A phenylalanine near the end of the target chain marked one edge of a largely hydrophobic face of β-strands. The target was a YadA-like family protein from Enterobacteriaceae, possibly a single domain of it, and the binder was a 72-residue minibinder.

Target sequence: NKRVAANTAQLANHEQRITTLEQNTSARFSDLNSKIDDNRKRASAGIAGVAAMANIPQVLEHQTFAIGAGAGNTDGESALAVGFSARASQNTVVKASVSNDTQHNFVVGAGVAFGW

Starting binder sequence: SSPELFIIAMLKYVALVQKVDDDDEELQRDLQNIQKLMLKFIATTDPEEKLKIVEEILRLIDEAMAKVEAKN

The predicted pose of the binder on its target:
């Protein structure tokens, strides 16, 4: 009967440990799902920012500077961008822009084009 | 002129954005406030008001940069 009492105590201990593991595992999966969703939101917001930057109109052929804004939206996230472009010569344009999105991230970009 | 000052402000702002840590809530808020003023500059048509806005943008960028330099 010492063996029966010892086995019963061990079974109760294992049952408690299993329950604790189940609860901890469930909490960790919930945390991981939340982080995956947060990462998706931040990535989508960045894409919206790039879309915003891409749609700022470029300086026209007979202008020296253009300053503008753009907007973007995807997957429920949005962004606004501000930027400029400048004609460094008849054949050269430079541009720079920055966006801020609904996840409060900033994206910056710059470019140069040579034409002929 | 105020368009040329805005371009200077944009270049300084890009440099500032790259130096601000993602987890610095104060400076991140400063960056957001500066962009709101840049959008206001674009939306404003009165030349005197545009000049006031771009001068404020430049001041805020300089202040935020000073905060960044103080942390380094």
């Amino acid at each position: 009967n010492k063996r029966v009492a010892a086995n019963t105590a061990q079974l109760a201990n294992h049952e408690q440990r299993i329950t604790t593991l189940e609860q901890n595992t469930s909490a960790r999966f919930s945390d991981l799902n939340s982080k995956i969703d947060d990462n998706r939101k931040r990535a989508s917001a960045g894409i919206a920012g790039v879309a915003a930057m891409a749609n700022i109109p470029q300086v026209l052929e007979h202008q020296t500077f253009a300053i503008g804004a753009g907007a973007g939206n995807t997957d429920g996230e949005s962004a606004l961008a501000v930027g400029f472009s400048a004609r460094a010569s008849q054949n050269t344009v430079v541009k720079a822009s920055v966006s801020n999105d609904t996840q409060h991230n900033f994206v910056v970009g710059a470019g140069v084009a040579f034409g002929w | 002129s105020s368009p040329e000052l805005f371009i200077i402000a944009m270049l300084k702002y890009v440099a500032l954005v790259q130096k601000v840590d993602d987890d610095d809530e104060e400076l991140q808020r400063d960056l957001q406030n500066i962009q709101k003023l840049m959008l206001k500059f674009i939306a404003t048509t009165d030349p005197e008001e545009k000049l006031k806005i771009v001068e404020e943008i430049l001041r805020l960028i300089d202040e935020a940069m000073a905060k960044v330099e103080a942390k380094n």

That phenylalanine, F106, lay near target V98 and V108, while L80, V82, F84, F65 and I67 extended the face. Two binder helices rested across it. Each candidate was made from the incumbent, the best design so far, and compared with it. All structures and binding outcomes here were computed, and none was measured.

## Candidate 1

I to V at position 7 and L to R at position 39 decreased predicted affinity sharply. Binder I7 had touched target F65, I67 and F84, and L39 had touched L80 and V82. The candidate could not be placed reliably, perhaps because it shortened one hydrophobic contact and put a charge into another.

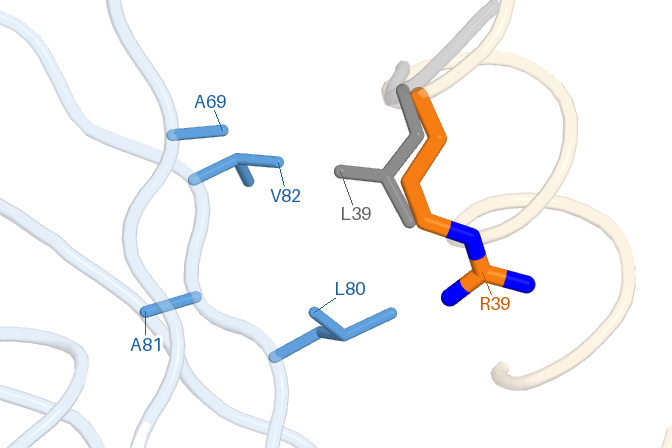
L to R at position 39, overlaid on the earlier pose near target L80 and V82, with the old side chain gray, the new orange and target residues blue. Each close-up shows one of several predicted models, with close polar atoms joined by dashes; only those that persist from model to model count as bonds in the text.

## Candidate 2

With I to L at position 7 and L to E at position 11, predicted affinity decreased. L7 kept the isoleucine's partners, but E11 gave up the leucine's contact with target F84, and binder E4 left F65. A carboxylate was probably a poor cover for an aromatic ring.

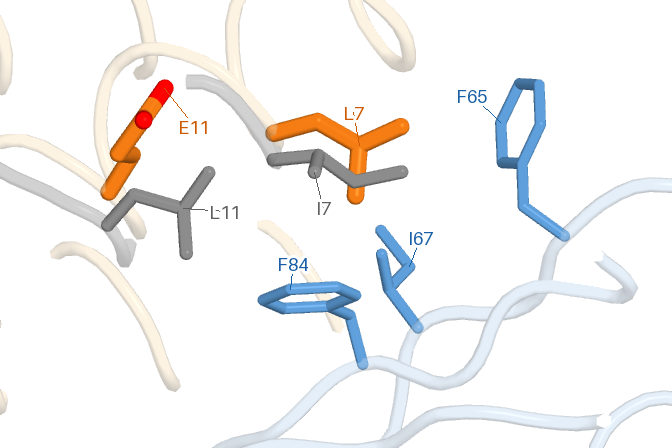
I to L at position 7 and L to E at position 11, with target F65, I67 and F84.

## Candidate 3

Combining L to F at position 11, Q to R at position 18, Q to L at position 32 and Q to E at position 35 greatly decreased predicted affinity. No dependable binding arrangement emerged. The original residues had met target F84, V108 (faintly), F106 and V82, respectively. Q35 had also hydrogen-bonded to the backbone of L80 and V98, where a charge may have been costly.

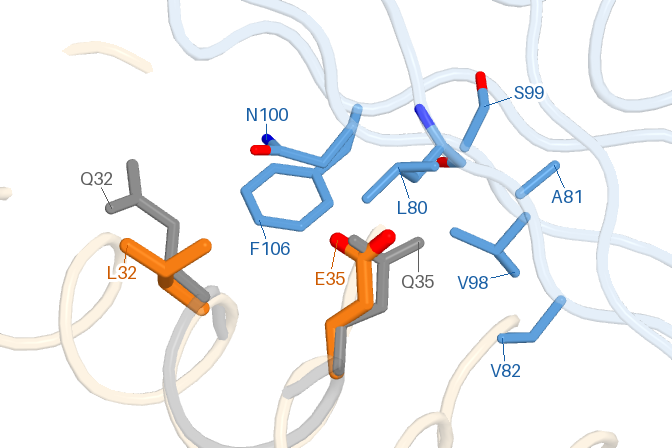
Q to E at position 35 and Q to L at position 32, with target L80, V98 and F106.

## Candidate 4

Predicted affinity decreased steeply after M to N at position 10 and Y to H at position 13. M10 had reached target V82, F84, S97 and V98, and Y13 had leaned on V98. The candidate's placement was uncertain, plausibly because both replacements offered less nonpolar surface.

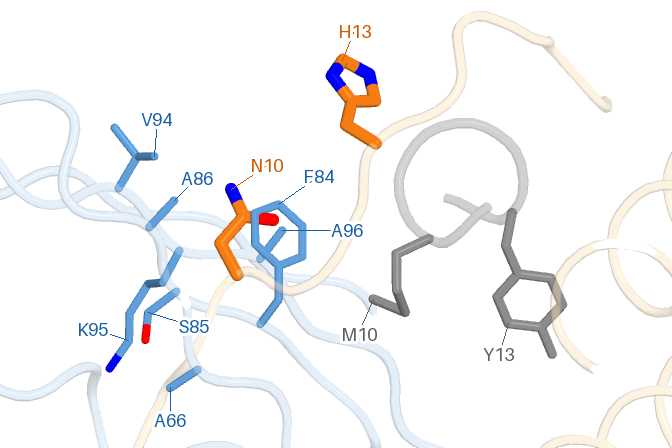
M to N at position 10 and Y to H at position 13, overlaid on the earlier pose near target F84 and A96.

## Candidate 5

Q to L at position 35 increased predicted affinity. This second-helix residue lost its hydrogen bonds to the target backbone, kept V82 and added N100. Nonpolar packing apparently outweighed those bonds, and the candidate became the incumbent.

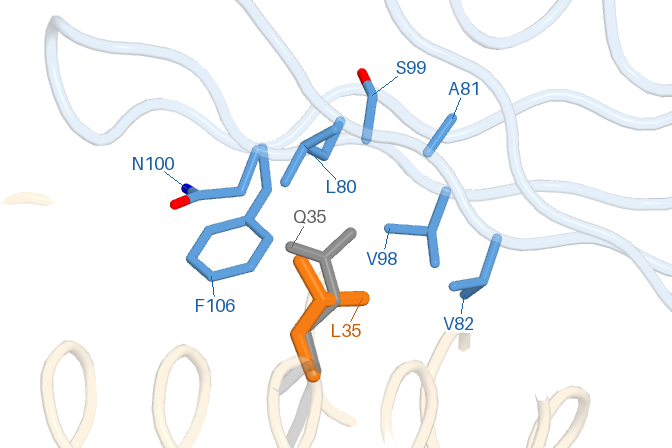
Q to L at position 35, with target V82, V98 and N100.

## Candidate 6

P to N at position 3 left predicted affinity essentially unchanged. Both residues merely grazed target I67 from the start of the first helix. Contacts shifted elsewhere, with binder F41 replacing I42 against I67, but the substitution was not retained.

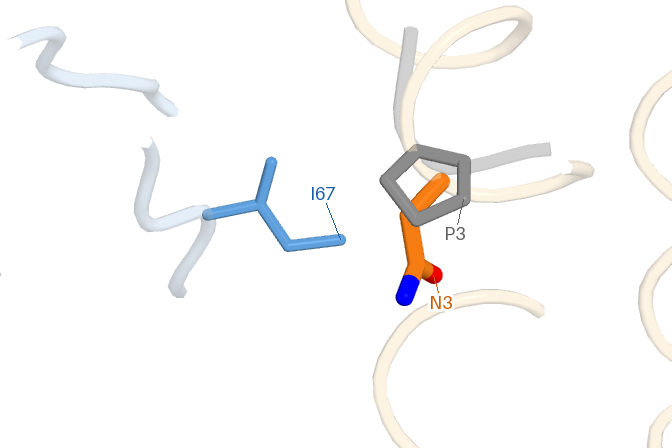
P to N at position 3, with target I67.

## Candidate 7

M to S at position 10 produced a large decrease in predicted affinity. Serine retained target F84 but lost V82, S97 and V98. Its small polar side chain probably left too little carbon against the strands.

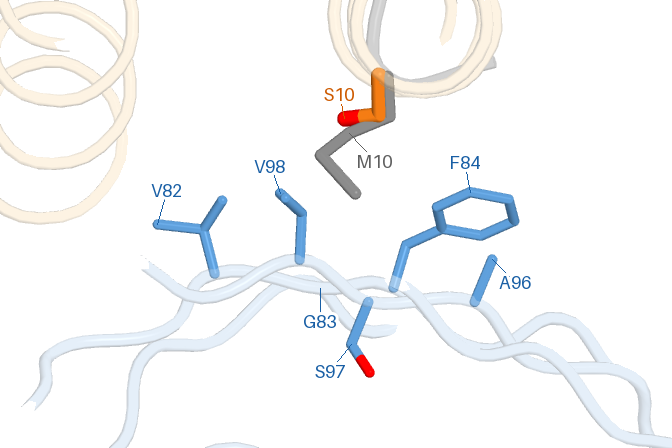
M to S at position 10, with target V82, F84 and V98.

## Candidate 8

Together, M to I at position 10, D to E at position 22, L to N at position 31 and L to F at position 35 increased predicted affinity. Where leucine had met target V82 and N100, F35 also reached L80, A81, V98, S99 and F106, suggesting that a flat ring suited this patch. I10 narrowed its contacts to G83 and F84, N31 stayed on F106, and loop position 22 still made no lasting contact. Binder Q18 gained target V108, and Q32 gained H104. No substitution was isolated, and all four entered the incumbent.

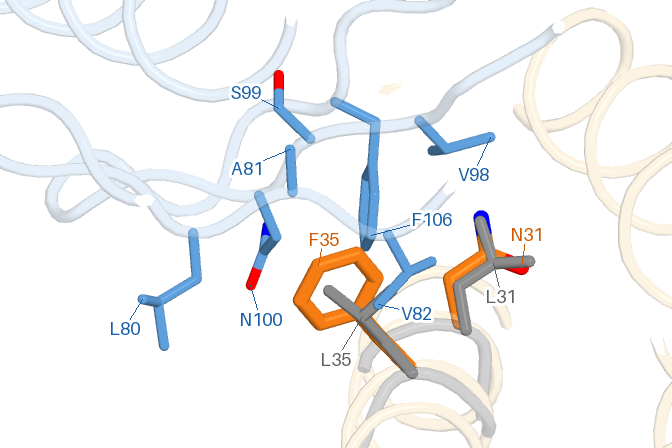
L to F at position 35 and L to N at position 31, with target V82, V98 and F106.

## Candidate 9

F to I at position 35 decreased predicted affinity sharply. Without the ring spanning target L80, V98 and F106, the binder had no reliable placement. Leucine had served here earlier, so isoleucine's branch next to the backbone may have mattered as well as its size.

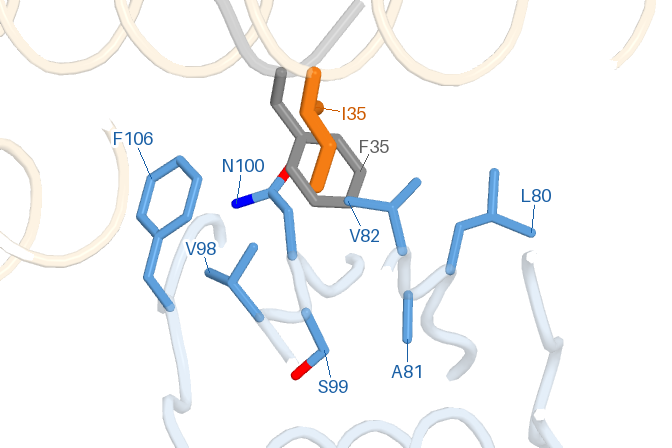
F to I at position 35, with target L80, V98 and F106.

## Candidate 10

Predicted affinity decreased with F to W at position 35 and L to K at position 39. Tryptophan kept all the phenylalanine's partners, whereas K39 lost target V82 and only brushed L80. Binder P3 and E4 also left F65. The lysine's charge, the larger ring or both may have been responsible.

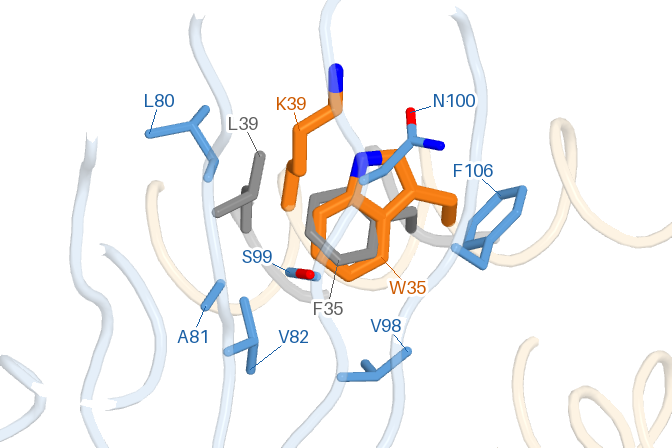
F to W at position 35 and L to K at position 39, with target L80, V82 and V98.

## Candidate 11

P to D at position 3, Y to F at position 13, F to Q at position 35 and L to Q at position 39 together decreased predicted affinity greatly. Q35 hydrogen-bonded to the target's V98 backbone but lost L80, A81, V82 and S99. Q39 moved from V82 to L80, D3 lost F65, and F13 added F106. Uncovering V82 probably contributed to the decrease.

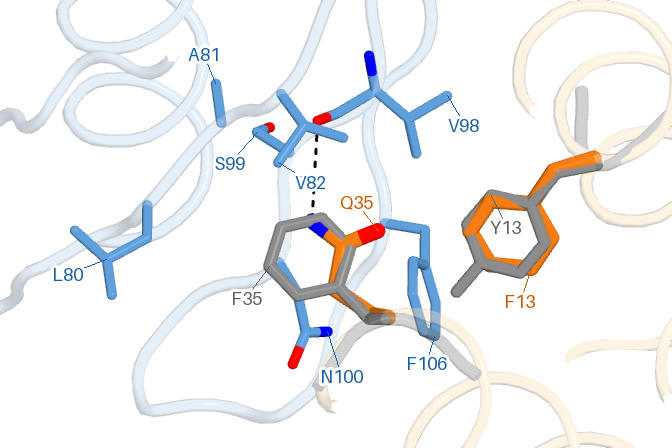
F to Q at position 35 and Y to F at position 13, with target V82, V98 and F106.

## Candidate 12

V to M at position 17 caused a large decrease in predicted affinity. Methionine kept target F106 and V108 and added V98, so its own contacts did not explain the result. Binder P3 and E4 lost F65 and Q18 lost V108, suggesting that the longer side chain displaced the first helix.

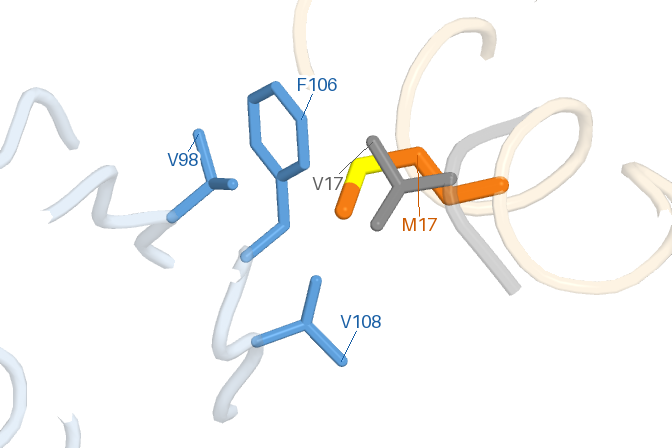
V to M at position 17, with target V98, F106 and V108.

## Candidate 13

After V to E at position 14 and F to I at position 35, predicted affinity decreased steeply. The complex could not be modelled with confidence. E14 put a charge where valine had met target V108, but I35 alone had already given a similar outcome, leaving the glutamate's effect unknown.

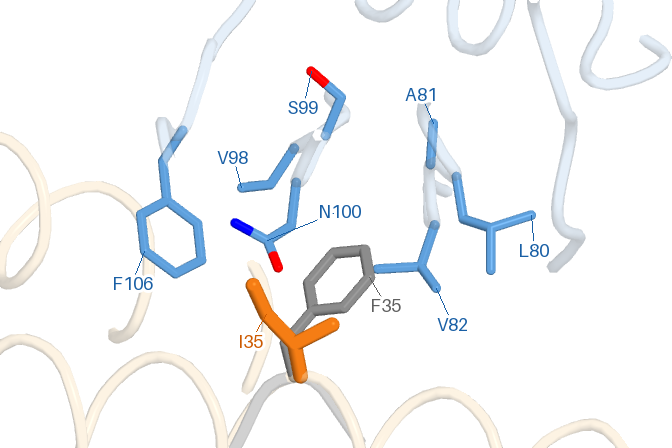
F to I at position 35, overlaid on the earlier pose near target V82, V98 and F106.

## Candidate 14

F to I at position 6, V to L at position 14, Q to H at position 28 and F to Y at position 35 markedly decreased predicted affinity. F6 had covered target I67, V14 had met V108, and Q28 had skimmed H104 and F106. Crowding at position 14 or a buried hydroxyl at position 35 was conceivable, but no trustworthy arrangement was available to check.

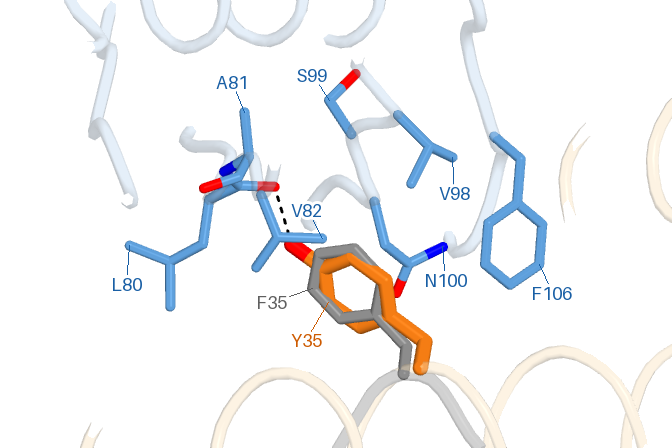
F to Y at position 35, with target L80, V98 and F106.

## Candidate 15

A large decrease in predicted affinity followed F to Q at position 6, I to V at position 10, Q to N at position 18 and L to K at position 39. The original residues had touched target I67, G83 and F84, V108, and V82, respectively. The binder's position became uncertain, perhaps through the combined loss of nonpolar surface.

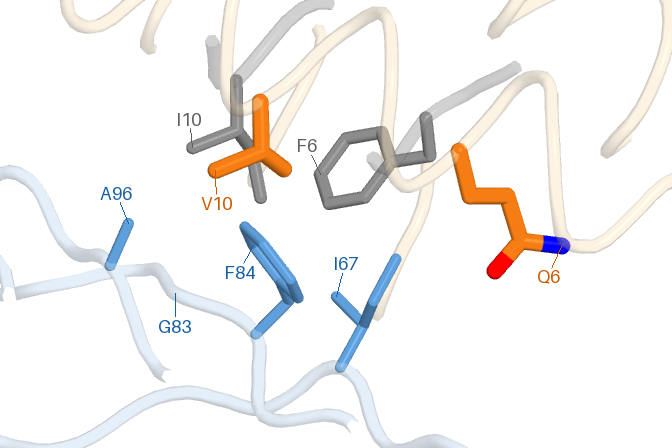
I to V at position 10 and F to Q at position 6, with target I67, G83 and F84.

## Candidate 16

I to T at position 10 with Y to F at position 13 increased predicted affinity. T10 kept target F84 and lost G83, while F13 kept V98 and added F106. Binder I7 left I67, but Q32 gained hydrogen bonds to target N100 and the H104 backbone. Threonine's methyl group may have supplied packing that serine lacked, although the two were tried in different backgrounds. Neither substitution could be credited alone, and both were carried forward.

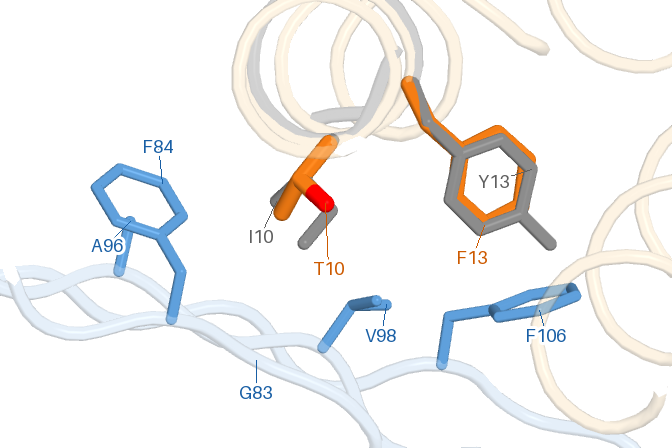
I to T at position 10 and Y to F at position 13, with target F84, V98 and F106.

## Candidate 17

F to A at position 6 decreased predicted affinity. Alanine scarcely reached target I67, which the ring had covered. Binder F41 gained contact with I67, apparently without making up the loss.

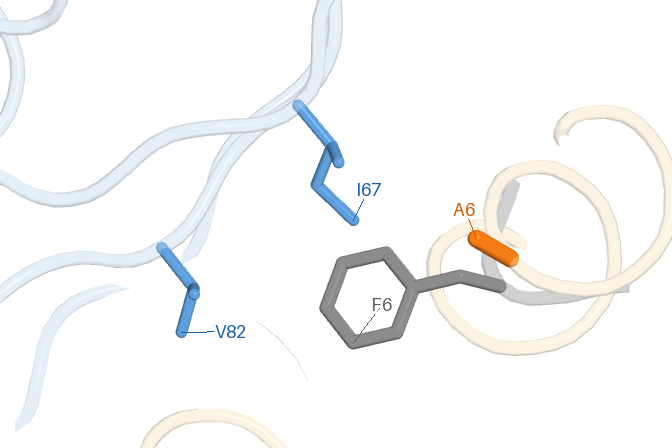
F to A at position 6, with target I67 and V82.

## Final design and target preferences

Candidate 16 was the best design overall, with a confidently modelled interface and much higher predicted affinity than the start. It differed from the start at T10, F13, E22, N31 and F35.

Final binder sequence: SSPELFIIATLKFVALVQKVDEDDEELQRDNQNIFKLMLKFIATTDPEEKLKIVEEILRLIDEAMAKVEAKN

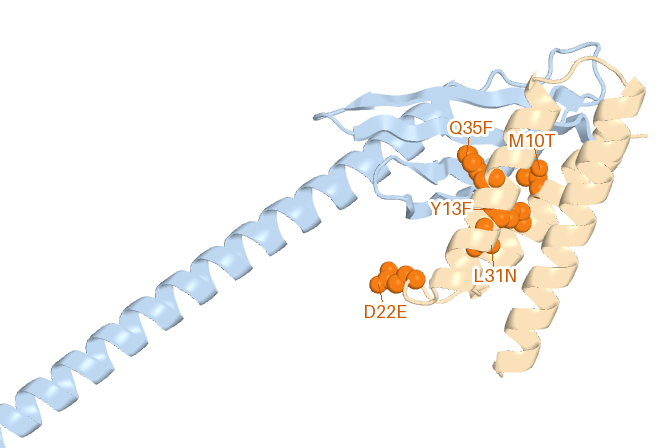
The final complex, with the target pale blue, the binder pale orange and side chains differing from the start as orange spheres.

The predictions favored nonpolar coverage of the strands with closely fitted side chains. Binder position 35 made the broadest contact, and the best designs placed phenylalanine there, between target L80, V82, V98 and F106. Leucine outperformed glutamine, while isoleucine was strongly disfavored. Along the first helix, the favored arrangement had a ring at position 6 over target I67, aliphatic residues at 7 and 11 against F84, phenylalanine at 13 against V98 and F106, and compact valines at 14 and 17 beside V108. Position 10 accepted methionine, isoleucine or threonine. On the second helix, M38, L39 and I42 covered target V82, while Q32 supplied hydrogen bonds at the edge.

The clearest choices to avoid were alanine at position 6, serine at 10, methionine at 17 and isoleucine at 35, each of which decreased predicted affinity on its own. Charged or polar replacements at 11, 14 and 39 also accompanied predicted decreases, though always alongside other substitutions.